Mutating a minibinder against a STAS/SEC14 domain-containing protein

The target is a STAS/SEC14 domain-containing protein from a marine sediment metagenome.

Target sequence: MDMKIPEYEFLKDKNILLLKPSLIHRSQDSIETLRKIIELVAKYGYPNVLGDFRGLEIDFSLWSTIEKSKQWKRLGVSWNVKLAAVFDKLEDGNLMRINTLFSHGFNVTAYTDYDEAIEWLSKT

Starting binder: SMKELVELLKKVGNSQVSRVVAEVVDYFSRVIYANAGSDSEEAVLEVEAARKLSLEILESLIERYQ

The predicted pose of the binder on its target:
Amino acid sequence: MDMKIPEYEFLKDKNILLLKPSLIHRSQDSIETLRKIIELVAKYGYPNVLGDFRGLEIDFSLWSTIEKSKQWKRLGVSWNVKLAAVFDKLEDGNLMRINTLFSHGFNVTAYTDYDEAIEWLSKT
Amino acid sequence: SMKELVELLKKVGNSQVSRVVAEVVDYFSRVIYANAGSDSEEAVLEVEAARKLSLEILESLIERYQ
């Protein structure tokens, strides 16, 4: 019997919502998927969030949408939660997009080490 | 006046801000170096895009932390 691989996981012991690459991939071209992610954050009480981008090609349009949409601040994600993004590599494009988000008020940091990201998200 | 923004941000005393500033400066410097000696339209546009992005980040940090 094959087990279904979930698109996200709530790490209760650490209060971290883990978004897996398949969910992140779909969110690049789906506003409904972006809305689902926002609903998950609210469902779990605004936990810290880890986005696992490993194995993905990052679409510039996704990050532009995030930066341009100040209405996302009304949805509760940008001001009180830590966001970690894990990549295979910290190339300039990915790094500068994360730094753009940071400069606009998101508490976000980029990582290439999953355990280091988890550690940062576990600090208060 | 990217240099002026960098100097102002050094005074903030926040380690994450300092890391981001250093990463932006390094990024822009690498774009400049990679396009040194070229006046092609592509090189000019790449340098201008990098400068605009770098200034956007630095100016936004000033607004947030000053």

Nothing here has been assayed; all structures and effects on binding are model predictions.

1. Tyr27→Lys/Leu61→His/Arg64→Lys: predicted binding deteriorates sharply versus the starting design, our initial template. No reliable complex emerges. In the template, Tyr27 (helix 2) lies against target Asp92 and Met96, while on helix 3 Leu61 covers target Phe102 and Ser103, and Arg64 hydrogen-bonds to the Phe102 backbone. Making two packing residues more polar plausibly costs hydrophobic contact.

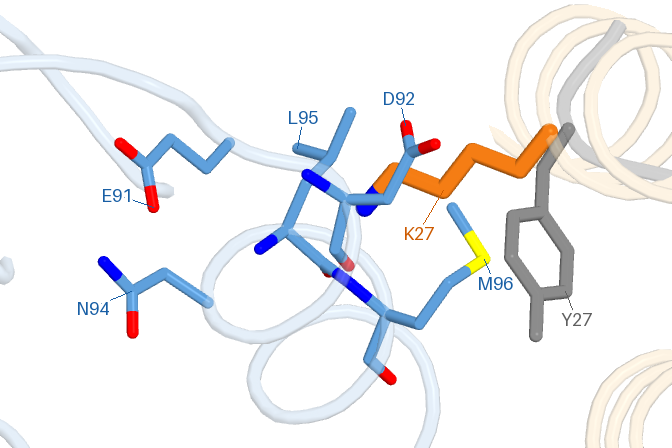
Tyr27→Lys overlaid on the template pose near target Asp92 and Met96, with the old side chain gray, the new one orange and target residues blue. Each close-up shows one of several predicted models, with close polar atoms joined by dashes; the description keeps to bonds found in a majority of the models.

2. Val17→Glu/Glu23→Asp/Arg64→Glu: probably a much worse binder. Its placement is uncertain, but the mutations put acids at two positions that contact target Phe102, an unlikely fit for a nonpolar ring and a backbone carbonyl. They also shorten binder Glu23, which hydrogen-bonds to target Asn99.

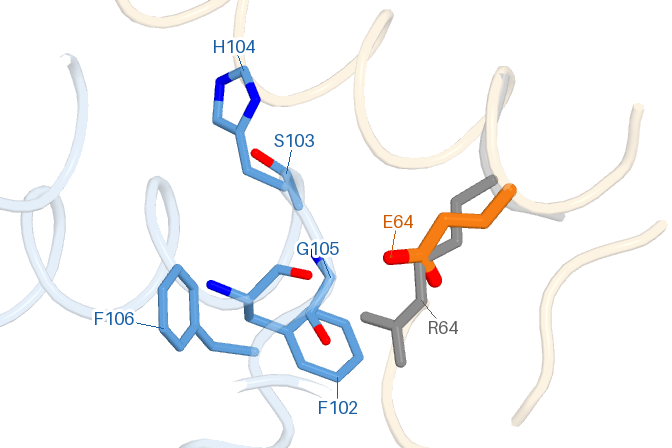
Arg64→Glu overlaid on the template pose near target Phe102 and Gly105.

3. Put simply, Glu23→Ala/Ile57→Val/Leu61→Tyr is predicted to make the binder stick far less tightly. The model cannot place it convincingly. Alanine cannot make the side-chain bond to target Asn99, valine trims the helix 3 residue covering target Asn99, Thr100 and Ser103, and tyrosine may crowd target Phe102.

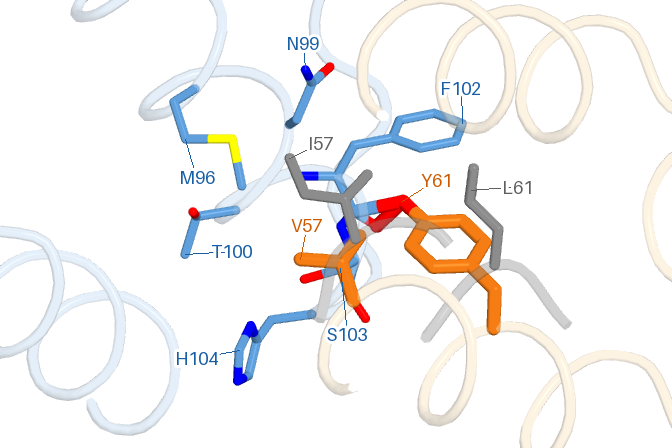
Ile57→Val and Leu61→Tyr beside target Asn99, Thr100, Phe102 and Ser103.

4. Compared with the template, the binder carrying Val17→Ile/Tyr27→Arg/Arg64→Leu shows a large loss of predicted affinity. There is no dependable pose to inspect. Arginine could in principle pair with target Asp92, but it gives up the ring against target Met96, and leucine's side chain cannot hydrogen-bond to the target backbone.

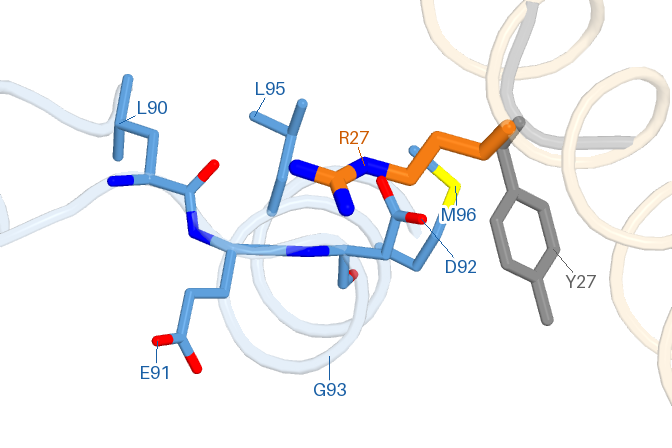
Tyr27→Arg overlaid on the template pose near target Asp92 and Met96.

5. Gln16→Tyr/Glu56→Thr/Leu61→Val: computed binding falls steeply, with no settled docking. The template's Gln16 (helix 2) and Glu56 (helix 3) hydrogen-bond to target Thr109 and His104, respectively. Their replacements may put polar groups at the wrong distance, while valine offers target Phe102 less cover.

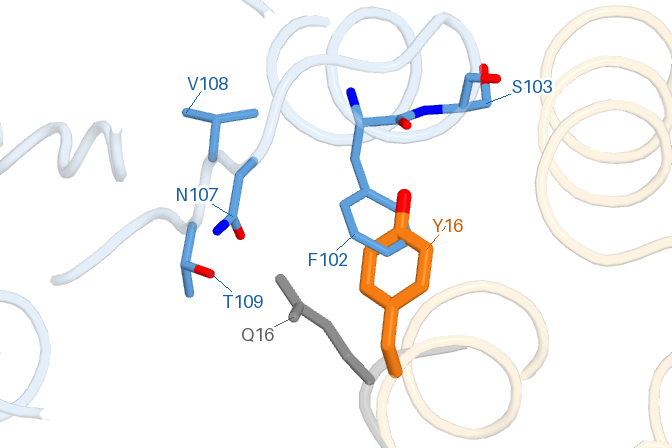
Gln16→Tyr overlaid on the template pose near target Phe102 and Thr109.

6. Val20→Phe/Ile57→Gly/Leu61→Lys: likely a far weaker binder in the model, which finds no convincing fit. All three original side chains are aliphatic and sit against the target helix spanning Asn99 to Ser103. Adding a ring, deleting a side chain and introducing a charge could each disturb that packing.

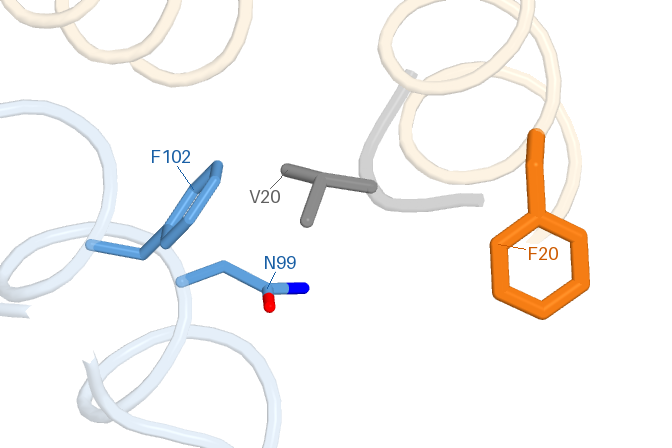
Val20→Phe overlaid on the template pose near target Asn99 and Phe102.

7. In short, Glu23→Gln/Tyr27→His/Leu61→Ile should loosen the predicted grip. All three positions keep their partners, His27 adds a hydrogen bond to target Asp92, and binder Val24 now packs against target Met96. However, binder Glu56 loses its bond to target His104. That may contribute, though the contacts do not clearly explain the decline.

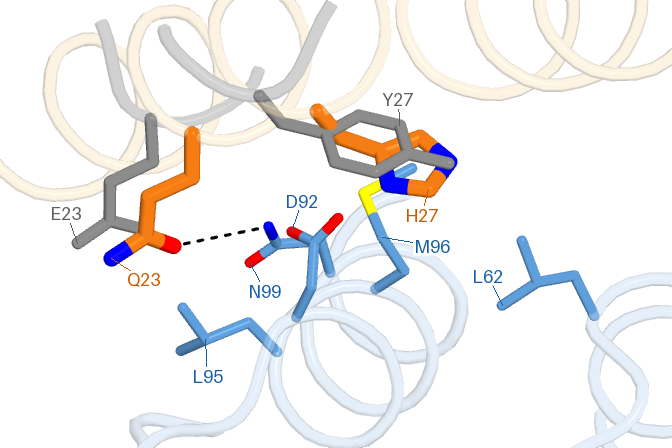
Glu23→Gln and Tyr27→His beside target Asp92, Leu95, Met96 and Asn99.

8. Against the template, Gln16→Asn/Leu53→Val/Glu56→Ile gives much lower predicted affinity. No trustworthy pose remains. The shorter Asn16 and Val53 (helix 3) may fall short of target Thr109 and Met96, respectively, and isoleucine lacks the carboxylate that bonded to target His104.

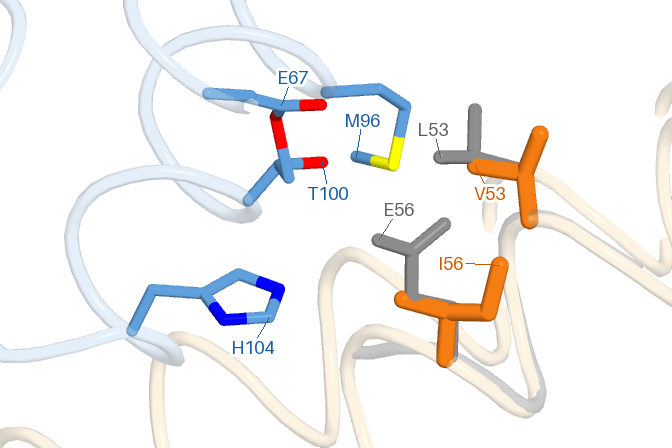
Leu53→Val and Glu56→Ile overlaid on the template pose near target Met96 and His104.

9. Glu56→Met/Ser60→Gln/Arg64→Val: modelled binding deteriorates badly, leaving the complex undefined. Two hydrogen-bonding side chains on helix 3 become nonpolar, and glutamine may be too large where binder Ser60 sits against target Ser103.

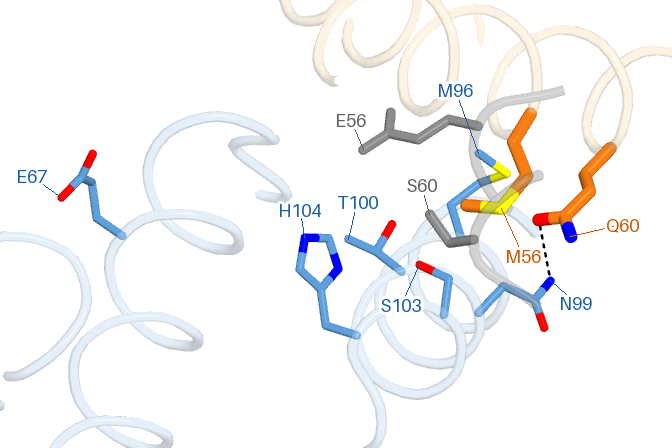
Glu56→Met and Ser60→Gln beside target Thr100, Ser103 and His104.

10. Val17→Gly/Val24→Leu/Ser60→Arg: probably a considerably worse binder, with no reliable predicted pose. Glycine removes a contact with target Phe102 and may destabilize helix 2, leucine enlarges a residue that only grazes target Met96, and arginine again puts bulk opposite target Ser103.

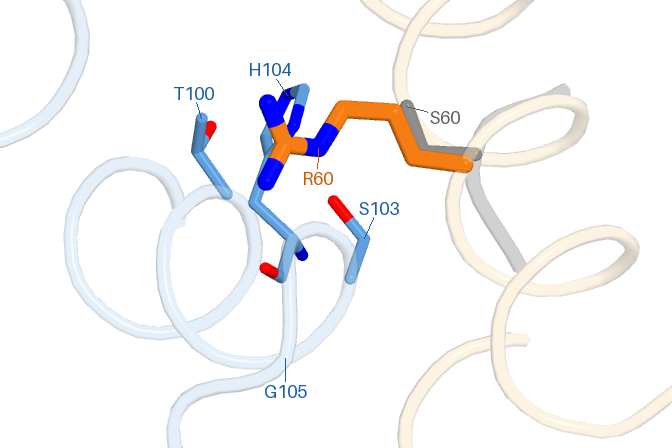
Ser60→Arg overlaid on the template pose near target Ser103 and His104.

11. Put simply, Gln16→Arg/Glu23→Asp/Ser60→Gly is predicted to make the binder stick more tightly. Arg16 keeps glutamine's contacts with target Phe102 and Thr109 and adds a hydrogen bond to the target Val108 backbone, a good use of a long side chain with several donors. Asp23 retains target Leu95 and Asn99, so it probably was not the main problem in variant 2. Gly60 only brushes target Ser103, perhaps letting the helices settle together. Binder Arg64 gains packing on target Phe102 as binder Val17 loses it. The credit cannot be divided, and all three mutations enter the template.

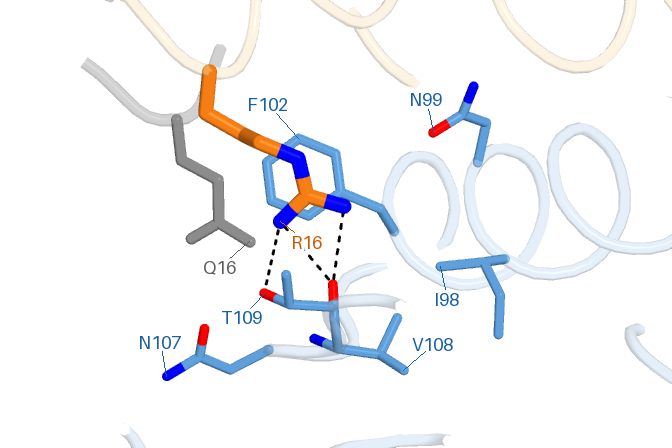
Gln16→Arg beside target Phe102, Val108 and Thr109.

12. Compared with the new template, the binder carrying Lys52→Trp/Arg64→Thr/Tyr65→Trp loses predicted affinity. On helix 3, position 52 trades target Ile66 for Trp63. Thr64 bonds to the target Ser103 backbone but gives up arginine's contacts with target Phe102 and Gly105. Trp65 keeps tyrosine's packing on target Phe102 and adds a bond to its backbone, which apparently does not compensate.

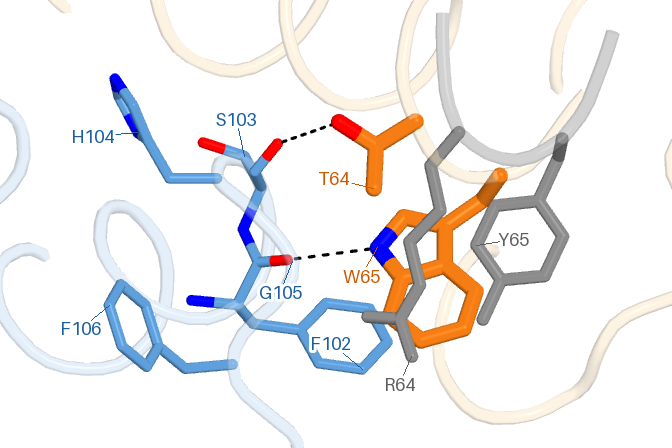
Arg64→Thr and Tyr65→Trp beside target Phe102, Ser103 and Gly105.

13. Ala49→Lys/Lys52→Pro/Leu53→Asp: predicted binding drops drastically, and the model finds no clear docking. The template's Ala49 touches target Leu62, and its Leu53 touches both target Leu62 and Met96. Charges are poor partners for that greasy patch, and proline probably distorts helix 3.

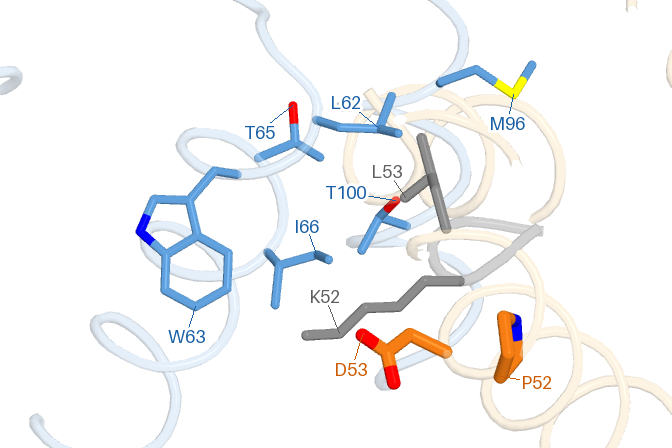
Leu53→Asp and Lys52→Pro overlaid on the template pose near target Leu62, Ile66 and Met96.

14. Arg19→Gln/Lys52→Thr/Glu56→Tyr: probably a better binder, by the model's estimate. Glu56 offered a hydrogen bond to target His104, whereas Tyr56 packs against target Ile66, Thr100 and His104 and keeps a backbone-mediated bond to the histidine. Thr52 shifts from target Ile66 to Leu62, and binder Ile57 gains a backbone hydrogen bond with target Ser103. Position 19 (helix 2) has no lasting target contact either way. The ring's broader packing is the likeliest explanation, though it is not tested alone. This variant becomes the template.

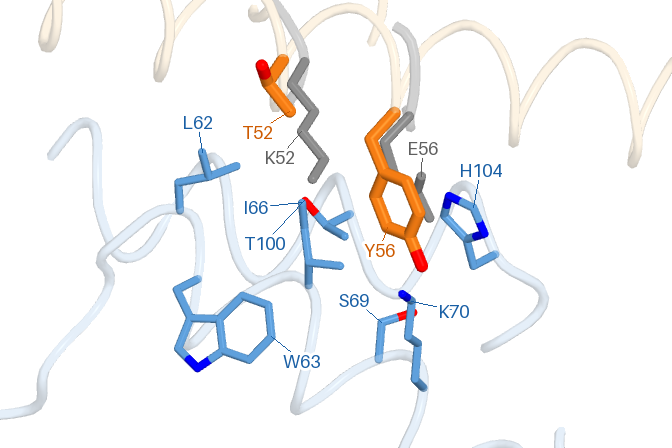
Glu56→Tyr and Lys52→Thr beside target Leu62, Ile66, Thr100 and His104.

15. In short, Arg16→Ser/Val20→Leu/Gly60→Gln is expected to weaken the grip greatly. The pose becomes unreliable. Serine is probably too short to bridge target Val108 and Thr109, while the other two mutations add bulk against the target helix carrying Asn99 and Ser103.

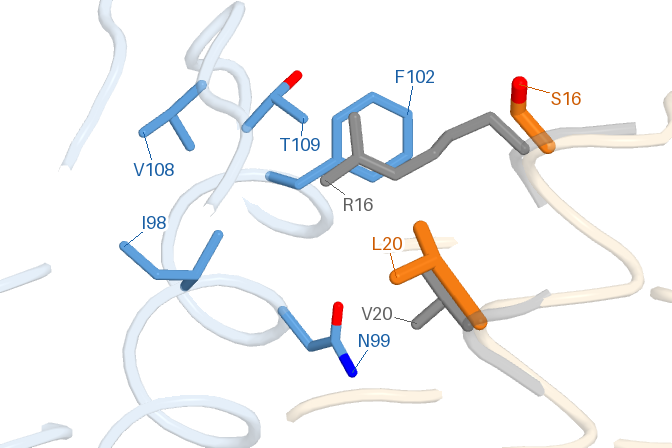
Arg16→Ser and Val20→Leu overlaid on the template pose near target Asn99, Phe102, Val108 and Thr109.

16. Against the template, Val20→Tyr/Tyr27→Phe/Tyr65→Phe shows a large loss of computed affinity. All three positions keep their partners. Tyr20 adds a backbone hydrogen bond with target Asn99, Phe27 reaches target Leu62, and binder Arg16 and Tyr56 gain bonds to target Asn107 and Ser69, respectively. Binder Asp23 loses its bond to target Asn99, perhaps displaced by the bulk at position 20, but the contacts hardly account for so large a drop.

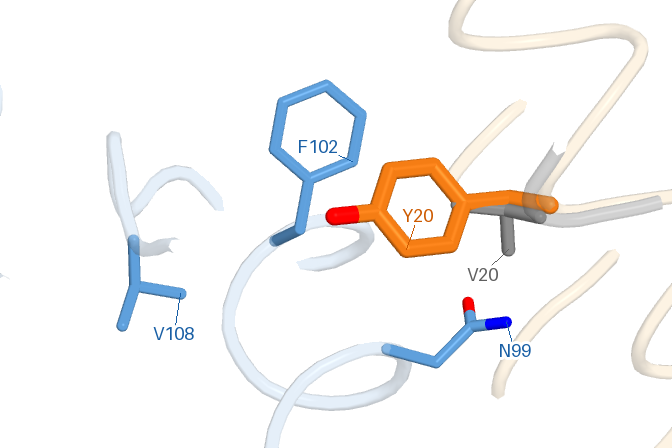
Val20→Tyr beside target Asn99 and Phe102.

The best design is variant 14, which carries Gln16→Arg/Arg19→Gln/Glu23→Asp/Lys52→Thr/Glu56→Tyr/Ser60→Gly. It has a confidently modelled interface and is predicted to bind better than the start.

Final binder: SMKELVELLKKVGNSRVSQVVADVVDYFSRVIYANAGSDSEEAVLEVEAARTLSLYILEGLIERYQ

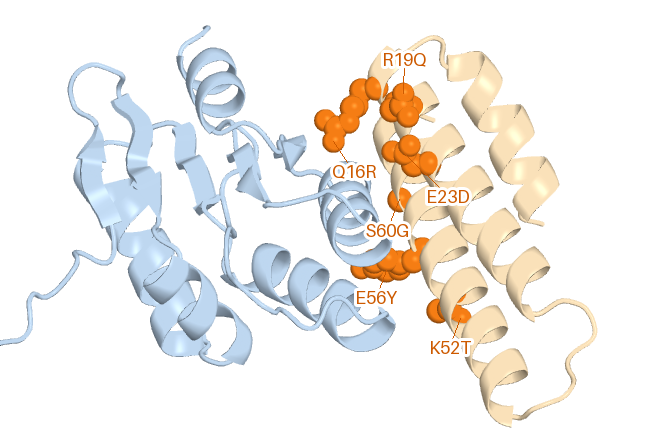
The final complex, with the target pale blue, the binder pale orange and side chains that differ from the start as orange spheres.

So what does this target want? With the caveat that every mutation is tested in a group, the predictions favor aliphatic Val20, Ile57 and Leu61, plus aromatic Tyr65, around the target's Asn99 to Ser103 stretch, especially Phe102. Long donors flank that core: Arg16 for target Val108 and Thr109, and Arg64 for the target Phe102 backbone. On helix 2, Asp23 bonds to target Asn99, Tyr27 covers target Asp92 and Met96, and the never-mutated Arg30 forms a salt bridge with target Asp92. On helix 3, the predictions favor Tyr56 against target Ile66, Thr100 and His104, with uncharged Ala49, Thr52 and Leu53 over target Leu62.

They argue against enlarging binder positions 20 or 60, shortening 16 or 57, replacing Tyr27, Leu61 or Arg64, putting charges against hydrophobic patches, and placing proline within helix 3.